Engineer: A methionine lies just past a pair of cysteines, in a loop of our target, the putative zinc ribbon domain-containing protein from Methanococcoides.

The target sequence is MDMKEFEGMVFCQSCGMPLGKDEDFGTNADGIKNDEYCLYCYQTGKFTQPDITLEEMIEQTSKAIDKEGVMSLEEAKELSQQNIPKLKRWK

The starting minibinder is LFKYLLKNPNEEGKRELKREFKRAKRLLKRAKKSGSKREEEMLQMYLIIIANLALYFKLMRRRRRRRRRRRRQ

Computed backbone of the complex, before any changes:
């Protein structure tokens, strides 16, 4: 397994989504790309779900991952519980 | 592999992602059994990245479907 593949990967600091294209990034109040959050979490300088809790974000992302069928819901929850609390938004 | 997956959030890419998840899980079980803590930690990070890529696939399918609907209207 080659960890060099992960070099340069940037992840949304709210939900964990990889930010691979400029269009994946959220926007600041001035319309400029936000370097830390994705378009689904952060628009025009504001979180799109400002009142969502850490537990709700974990559940939401886990359900989305589960729908892709890559892993079970239980597996998705386990990994999201390890990842999401460490993201900048939730520290 | 991951650069390919980011450019190809489609059914073929998903099959590759599923295969990699299963492989990484097997490697993690072996690392736990052998007591290799460094390998275990690396594989946990790897599994988290796979989960994040699965999330990316879900969101990209949502975006692609919306673009198709607008063009047809």
């Amino acid at each position: 397994m080659d960890m060099k593949e992960f070099e340069g990967m940037v992840f949304c600091q709210s939900c964990g989504m990889p930010l691979g294209k400029d269009e994946d990034f959220g926007t600041n109040a001035d319309g400029i790309k936000n370097d830390e959050y994705c378009l689904y979490c952060y628009q025009t300088g504001k979180f799109t779900q400002p009142d969502i809790t850490l537990e709700e974000m974990i559940e939401q992302t886990s359900k989305a991952i589960d729908k892709e069928g890559v892993m079970s819901l239980e597996e998705a929850k386990e990994l999201s519980q390890q990842n999401i609390p460490k993201l900048k938004r939730w520290k | 592999l991951f650069k390919y997956l980011l450019k190809n959030p489609n059914e073929e890419g998903k099959r590759e992602l599923k295969r990699e998840f299963k492989r990484a899980k097997r490697l993690l079980k072996r690392a736990k059994k052998s007591g290799s803590k460094r390998e275990e930690e690396m594989l946990q990070m790897y599994l988290i990245i796979i989960a994040n890529l699965a999330l990316y696939f879900k969101l990209m399918r949502r975006r692609r479907r919306r673009r198709r609907r607008r063009r047809r209207q």

How does it sit?

Analyst: Mainly through its third helix, which crosses that methionine, target M17. All structures and outcomes here are computed predictions, not measurements. Each variant is compared with the parent sequence, the best design so far.

Engineer: Take binder edits I49T and R63I, both in helix 3. I49 touches target F6, M9 and F11, while R63 forms salt bridges with E23 and D24.

Analyst: The modelled interaction gets weaker. T49 keeps its neighbours, but I63 lies against target Y40 instead. Losing the charge pairing may contribute.

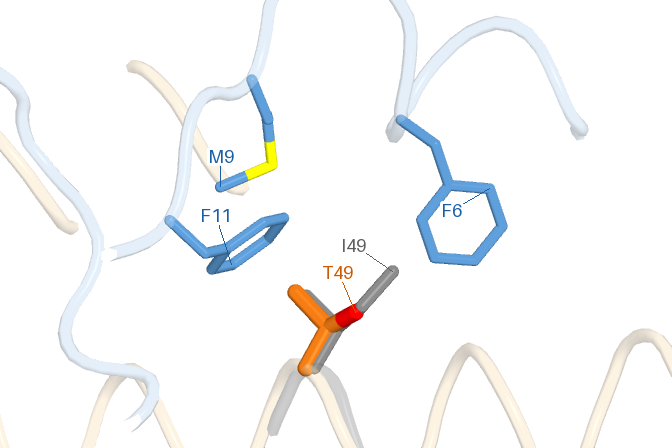
I49T beside target F6, M9 and F11, with the old side chain gray, the new one orange and target residues blue. Dashes in these pictures mark polar contacts in a single prediction; the text counts only contacts that most of the models share.

Engineer: What about I49L with L55A? L55 rests on target C15, M17 and T61.

Analyst: That variant is predicted to bind much more weakly. L49 keeps the same partners, while A55 only grazes target I65. Alanine may leave a hollow, though either edit could be responsible.

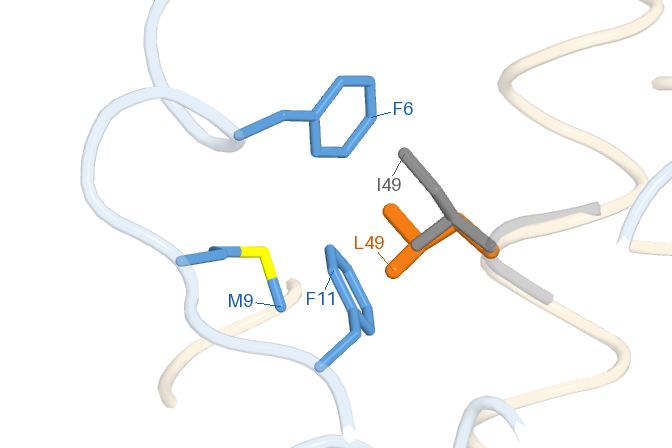
I49L with target F6, M9 and F11.

Engineer: And L1Y with M60Q? L1's backbone hydrogen-bonds to target E5, and M60 skims M17, D24 and Y40.

Analyst: The pair is expected to hurt. Q60 gains a hydrogen bond to target D24, but Y1 finds no stable partner. An exposed hydrogen bond may be worth little, since water competes for it.

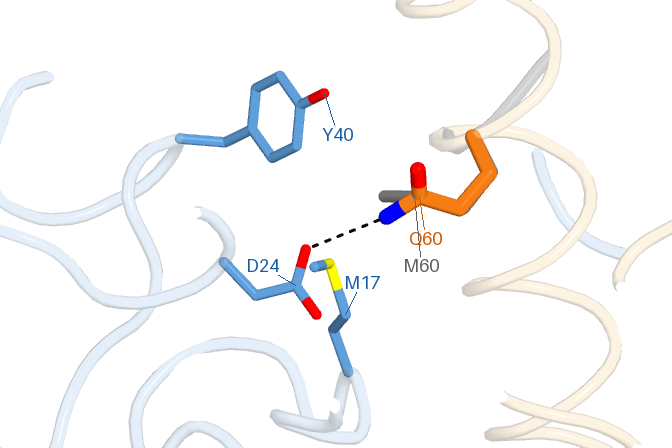
M60Q near target M17, D24 and Y40.

Engineer: Consider I49W and Y56R. I49 sits against target F6, M9 and F11, while Y56 covers M17 and P18 and hydrogen-bonds to D24.

Analyst: Binding is far less likely, by the model. The binder shifts pose, putting W49 on target G16, M17 and P18, and R56 on Y40. Tryptophan may be too bulky for the original spot.

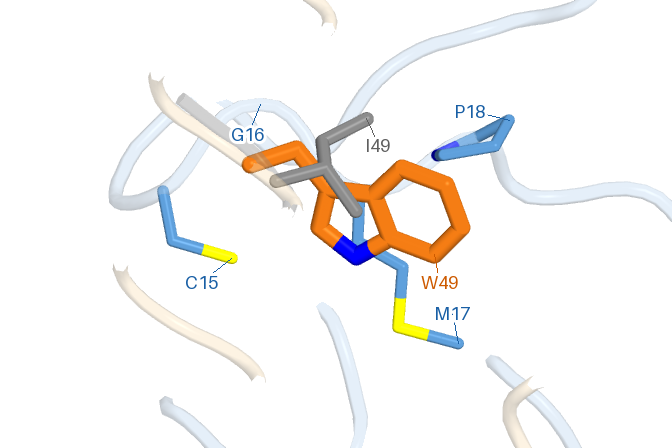
I49W with target C15, G16, M17 and P18, the old binder overlaid on the new pose.

Engineer: How about I48N and A51E? I48 touches target L79, Q82 and N83, and A51 touches M71 and L79.

Analyst: Predicted binding weakens. Both new residues hydrogen-bond to target N83, while binder N52 stops doing so. E51 also bonds to S80 and lies among I65, M71 and L79. Those bonds may not repay burying a charge and giving up isoleucine's packing.

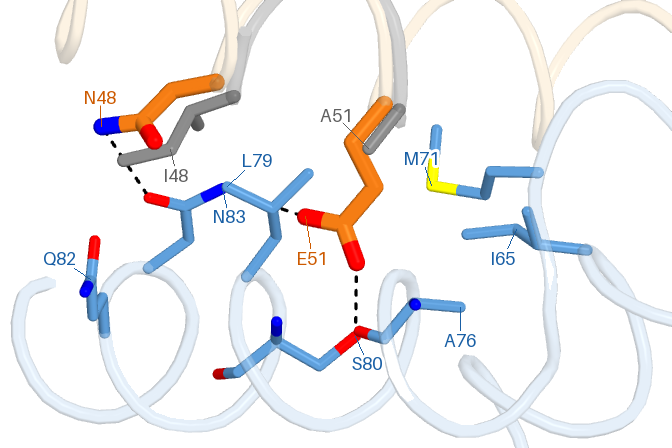
A51E and I48N among target I65, M71, L79, S80 and N83.

Engineer: Suppose I49T comes with A51S, at those same two nonpolar patches?

Analyst: The modelled interaction is essentially unchanged. Both residues keep their partners, suggesting that small, uncharged polar groups are tolerated here.

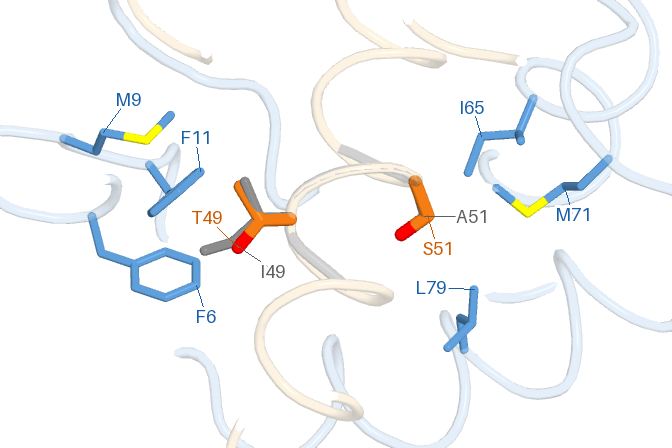
I49T and A51S with target F6, M9, F11, M71 and L79.

Engineer: What of L1F with Y56R? The old residues touch target E5, and M17, P18 and D24, respectively.

Analyst: This variant is predicted to bind more weakly. F1 hardly reaches E5. R56 stays on M17 and P18, hydrogen-bonds to P18's backbone and pairs with D24's charge. A ring may suit that surface better, but the contacts give no clear explanation.

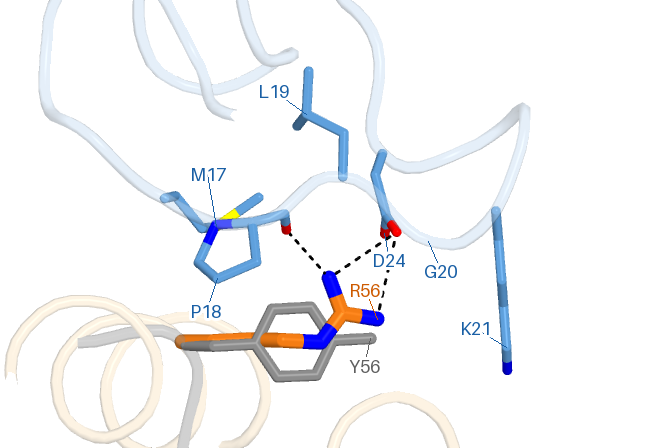
Y56R near target M17, P18 and D24.

Engineer: Take L43V and L53I. L43 leans on target M1, and L53 brushes P18.

Analyst: Predicted binding holds about level. V43 and I53 contact those partners only lightly, so these look like forgiving edge positions.

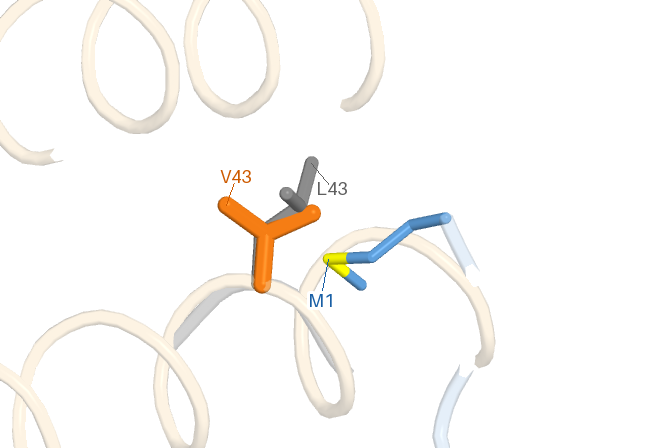
L43V beside target M1.

Engineer: And F57V with L59E? F57 lies against target E68. L59 touches M17 and Y40, with a backbone hydrogen bond to Y40.

Analyst: Together they are expected to hurt. V57 nearly loses E68, and binder K14 loses its salt bridge there. E59 keeps both neighbours and hydrogen-bonds to Y40. Less cover on E68, or a charge beside M17, could be the cost.

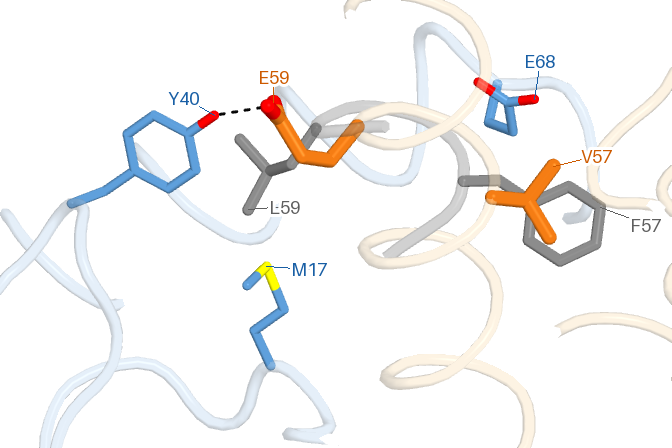
L59E and F57V with target M17, Y40 and E68.

Engineer: What if L1K joins F57Y, where the old residues meet target E5 and E68?

Analyst: The prediction hardly moves. K1 scarcely touches E5, while Y57 still rests on E68, probably because it retains the ring.

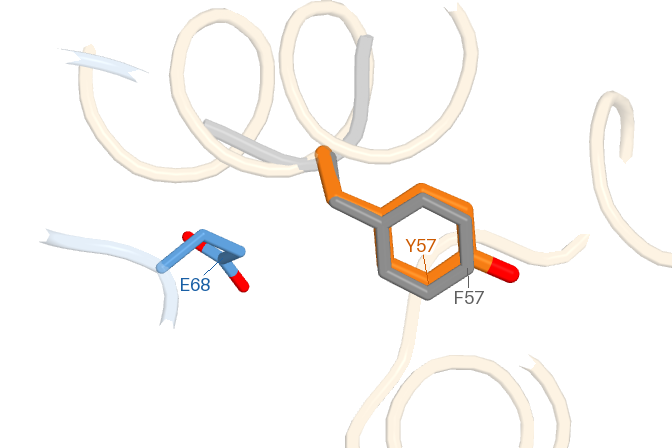
F57Y against target E68.

Engineer: Now Y56V and F57I, replacing the rings on target M17, P18 and D24, and on E68?

Analyst: The modelled interaction weakens. V56 keeps only P18, and I57 just grazes E68. These shorter, branched side chains probably lack the reach, and they also favor helices less.

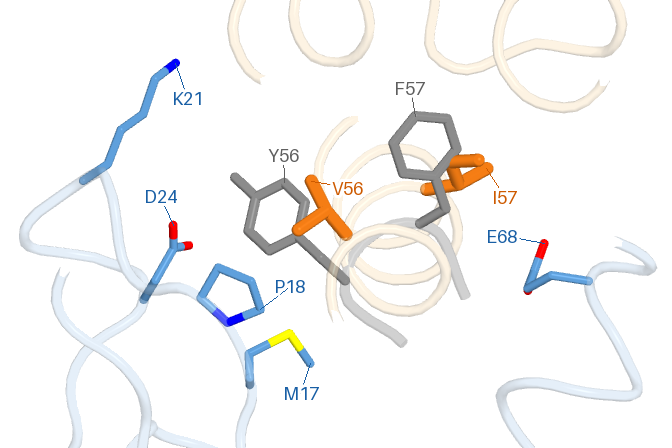
Y56V and F57I near target M17, P18, D24 and E68.

Engineer: How do M42F and Y46K fare? M42 touches target M1 and M3, and Y46 touches M1 and F6.

Analyst: Binding is about as likely as before, by the model. F42 adds target F6, while K46 keeps F6 but leaves M1. One change may offset the other.

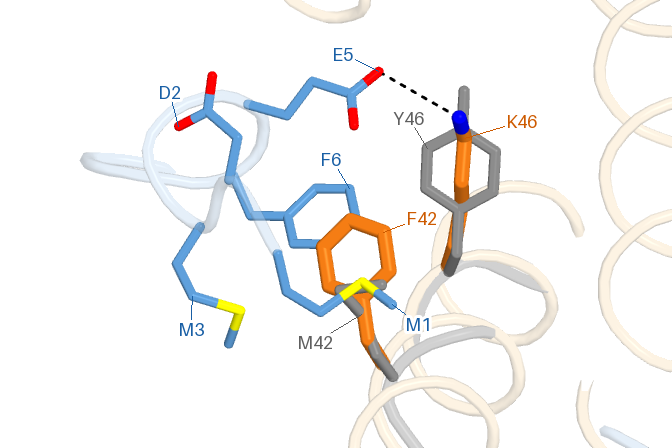
M42F and Y46K by target M1, M3 and F6.

Engineer: And M45L with I49T? M45 contacts target M3, near I49's patch of F6, M9 and F11.

Analyst: No real change is predicted. L45 moves to F6, and T49 holds the patch. Threonine, branched like isoleucine, again seems tolerated, hinting that R63I was the costlier edit earlier.

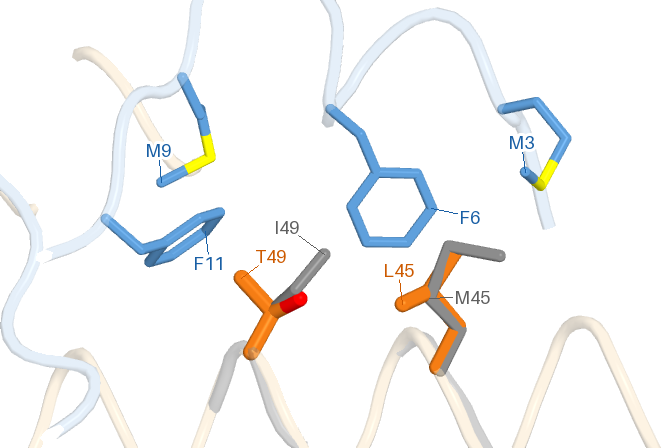
I49T and M45L with target M3, F6, M9 and F11.

Engineer: Consider L17M in helix 2, with K58F. Binder L17 touches target V70. K58 lies along A64 and K67, with a backbone hydrogen bond to E68.

Analyst: The modelled interaction gets stronger, and this becomes the parent sequence. Binder M17 stays on V70. F58 covers A64, K67 and E68, without that hydrogen bond. A ring may suit their carbon-rich portions and avoids a like charge near K67, though neither edit appears alone.

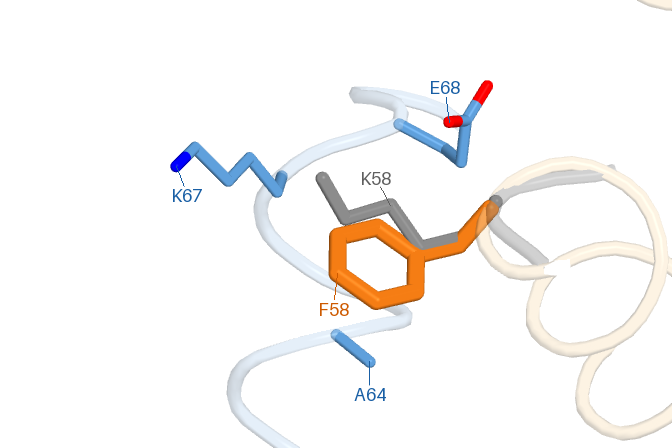
K58F against target A64, K67 and E68.

Engineer: From there, K14L and Y56V? K14 has a salt bridge and hydrogen bond to target E68 and touches V70. Y56 now contacts just target M17 and P18.

Analyst: These are expected to hurt badly. L14 only brushes E68 and V70, and V56 again keeps only P18. Losing charge pairing and ring packing together plausibly explains it.

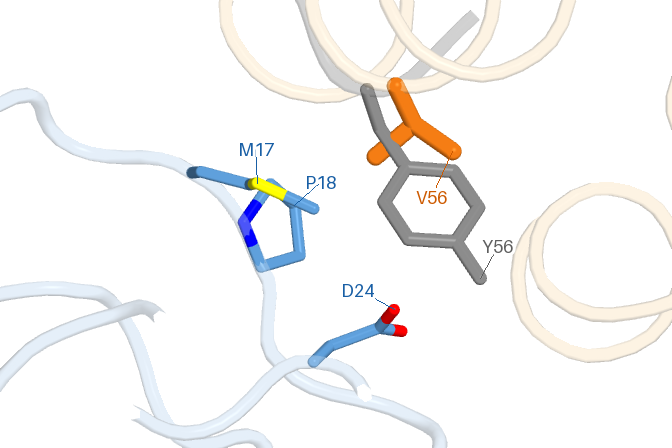
Y56V near target M17, P18 and D24.

Engineer: What about L55V and Y56G, where the old residues cover target C15, M17, P18 and T61?

Analyst: The variant is predicted to bind more weakly. V55 touches target T61 and I65, G56 has almost no contact, and binder K14 loses its bonds to E68. Both edits pull away from target M17, and glycine may loosen the helix.

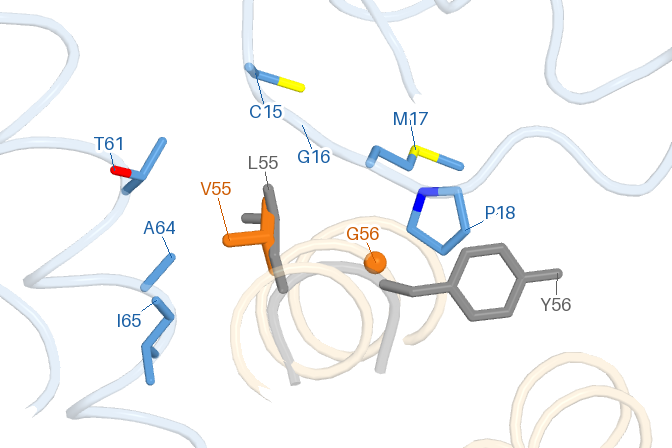
L55V and Y56G near target C15, M17, P18, T61 and I65.

Engineer: And Y46F with A51L? Y46 touches target M1 and F6, and A51 touches M71 and L79.

Analyst: This one is predicted to bind more tightly and becomes the parent sequence. F46 keeps only M1, while L51 reaches target I65, M71, A76, L79 and S80. Leucine seems to fill the pocket without glutamate's charge, although the two edits' contributions can't be separated.

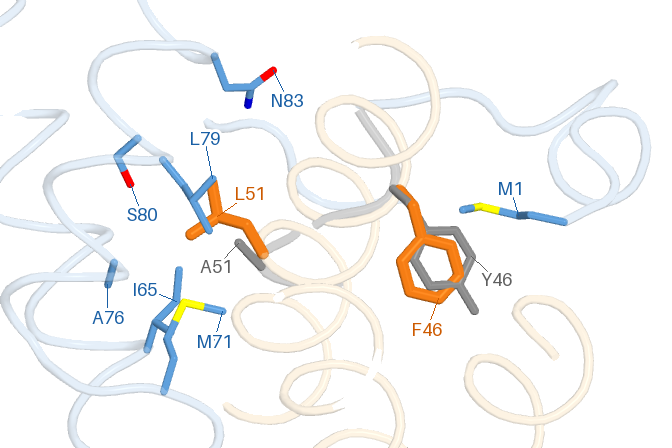
A51L and Y46F with target M1, I65, M71, A76, L79 and S80.

Engineer: Which design comes out best overall?

Analyst: That last one, carrying L17M, Y46F, A51L and K58F. It is predicted to bind more tightly than the start, with a confidently modelled interface.

Its sequence is LFKYLLKNPNEEGKREMKREFKRAKRLLKRAKKSGSKREEEMLQMFLIIILNLALYFFLMRRRRRRRRRRRRQ

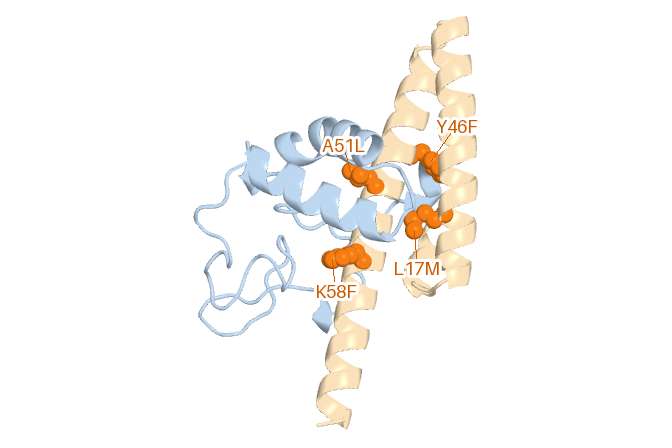
The final complex, target pale blue and binder pale orange, with changed side chains as orange spheres.

Engineer: So what does this target want?

Analyst: With the caveat that every edit came paired, the predictions favor a largely nonpolar helix face. That means binder I48 on target L79, isoleucine or threonine at 49 on F6, M9 and F11, and leucine at 51 in the pocket by M71. Binder L55, Y56 and L59 cover target M17, with rings at 57 and 58 beside E68. Around that face, they favor keeping binder K14 paired with target E68, and R63 with E23 and D24.

They disfavor tryptophan at 49, negative charge at 51 or 59, shrinking 55, 56 or 57, and trading nonpolar packing for extra hydrogen bonds.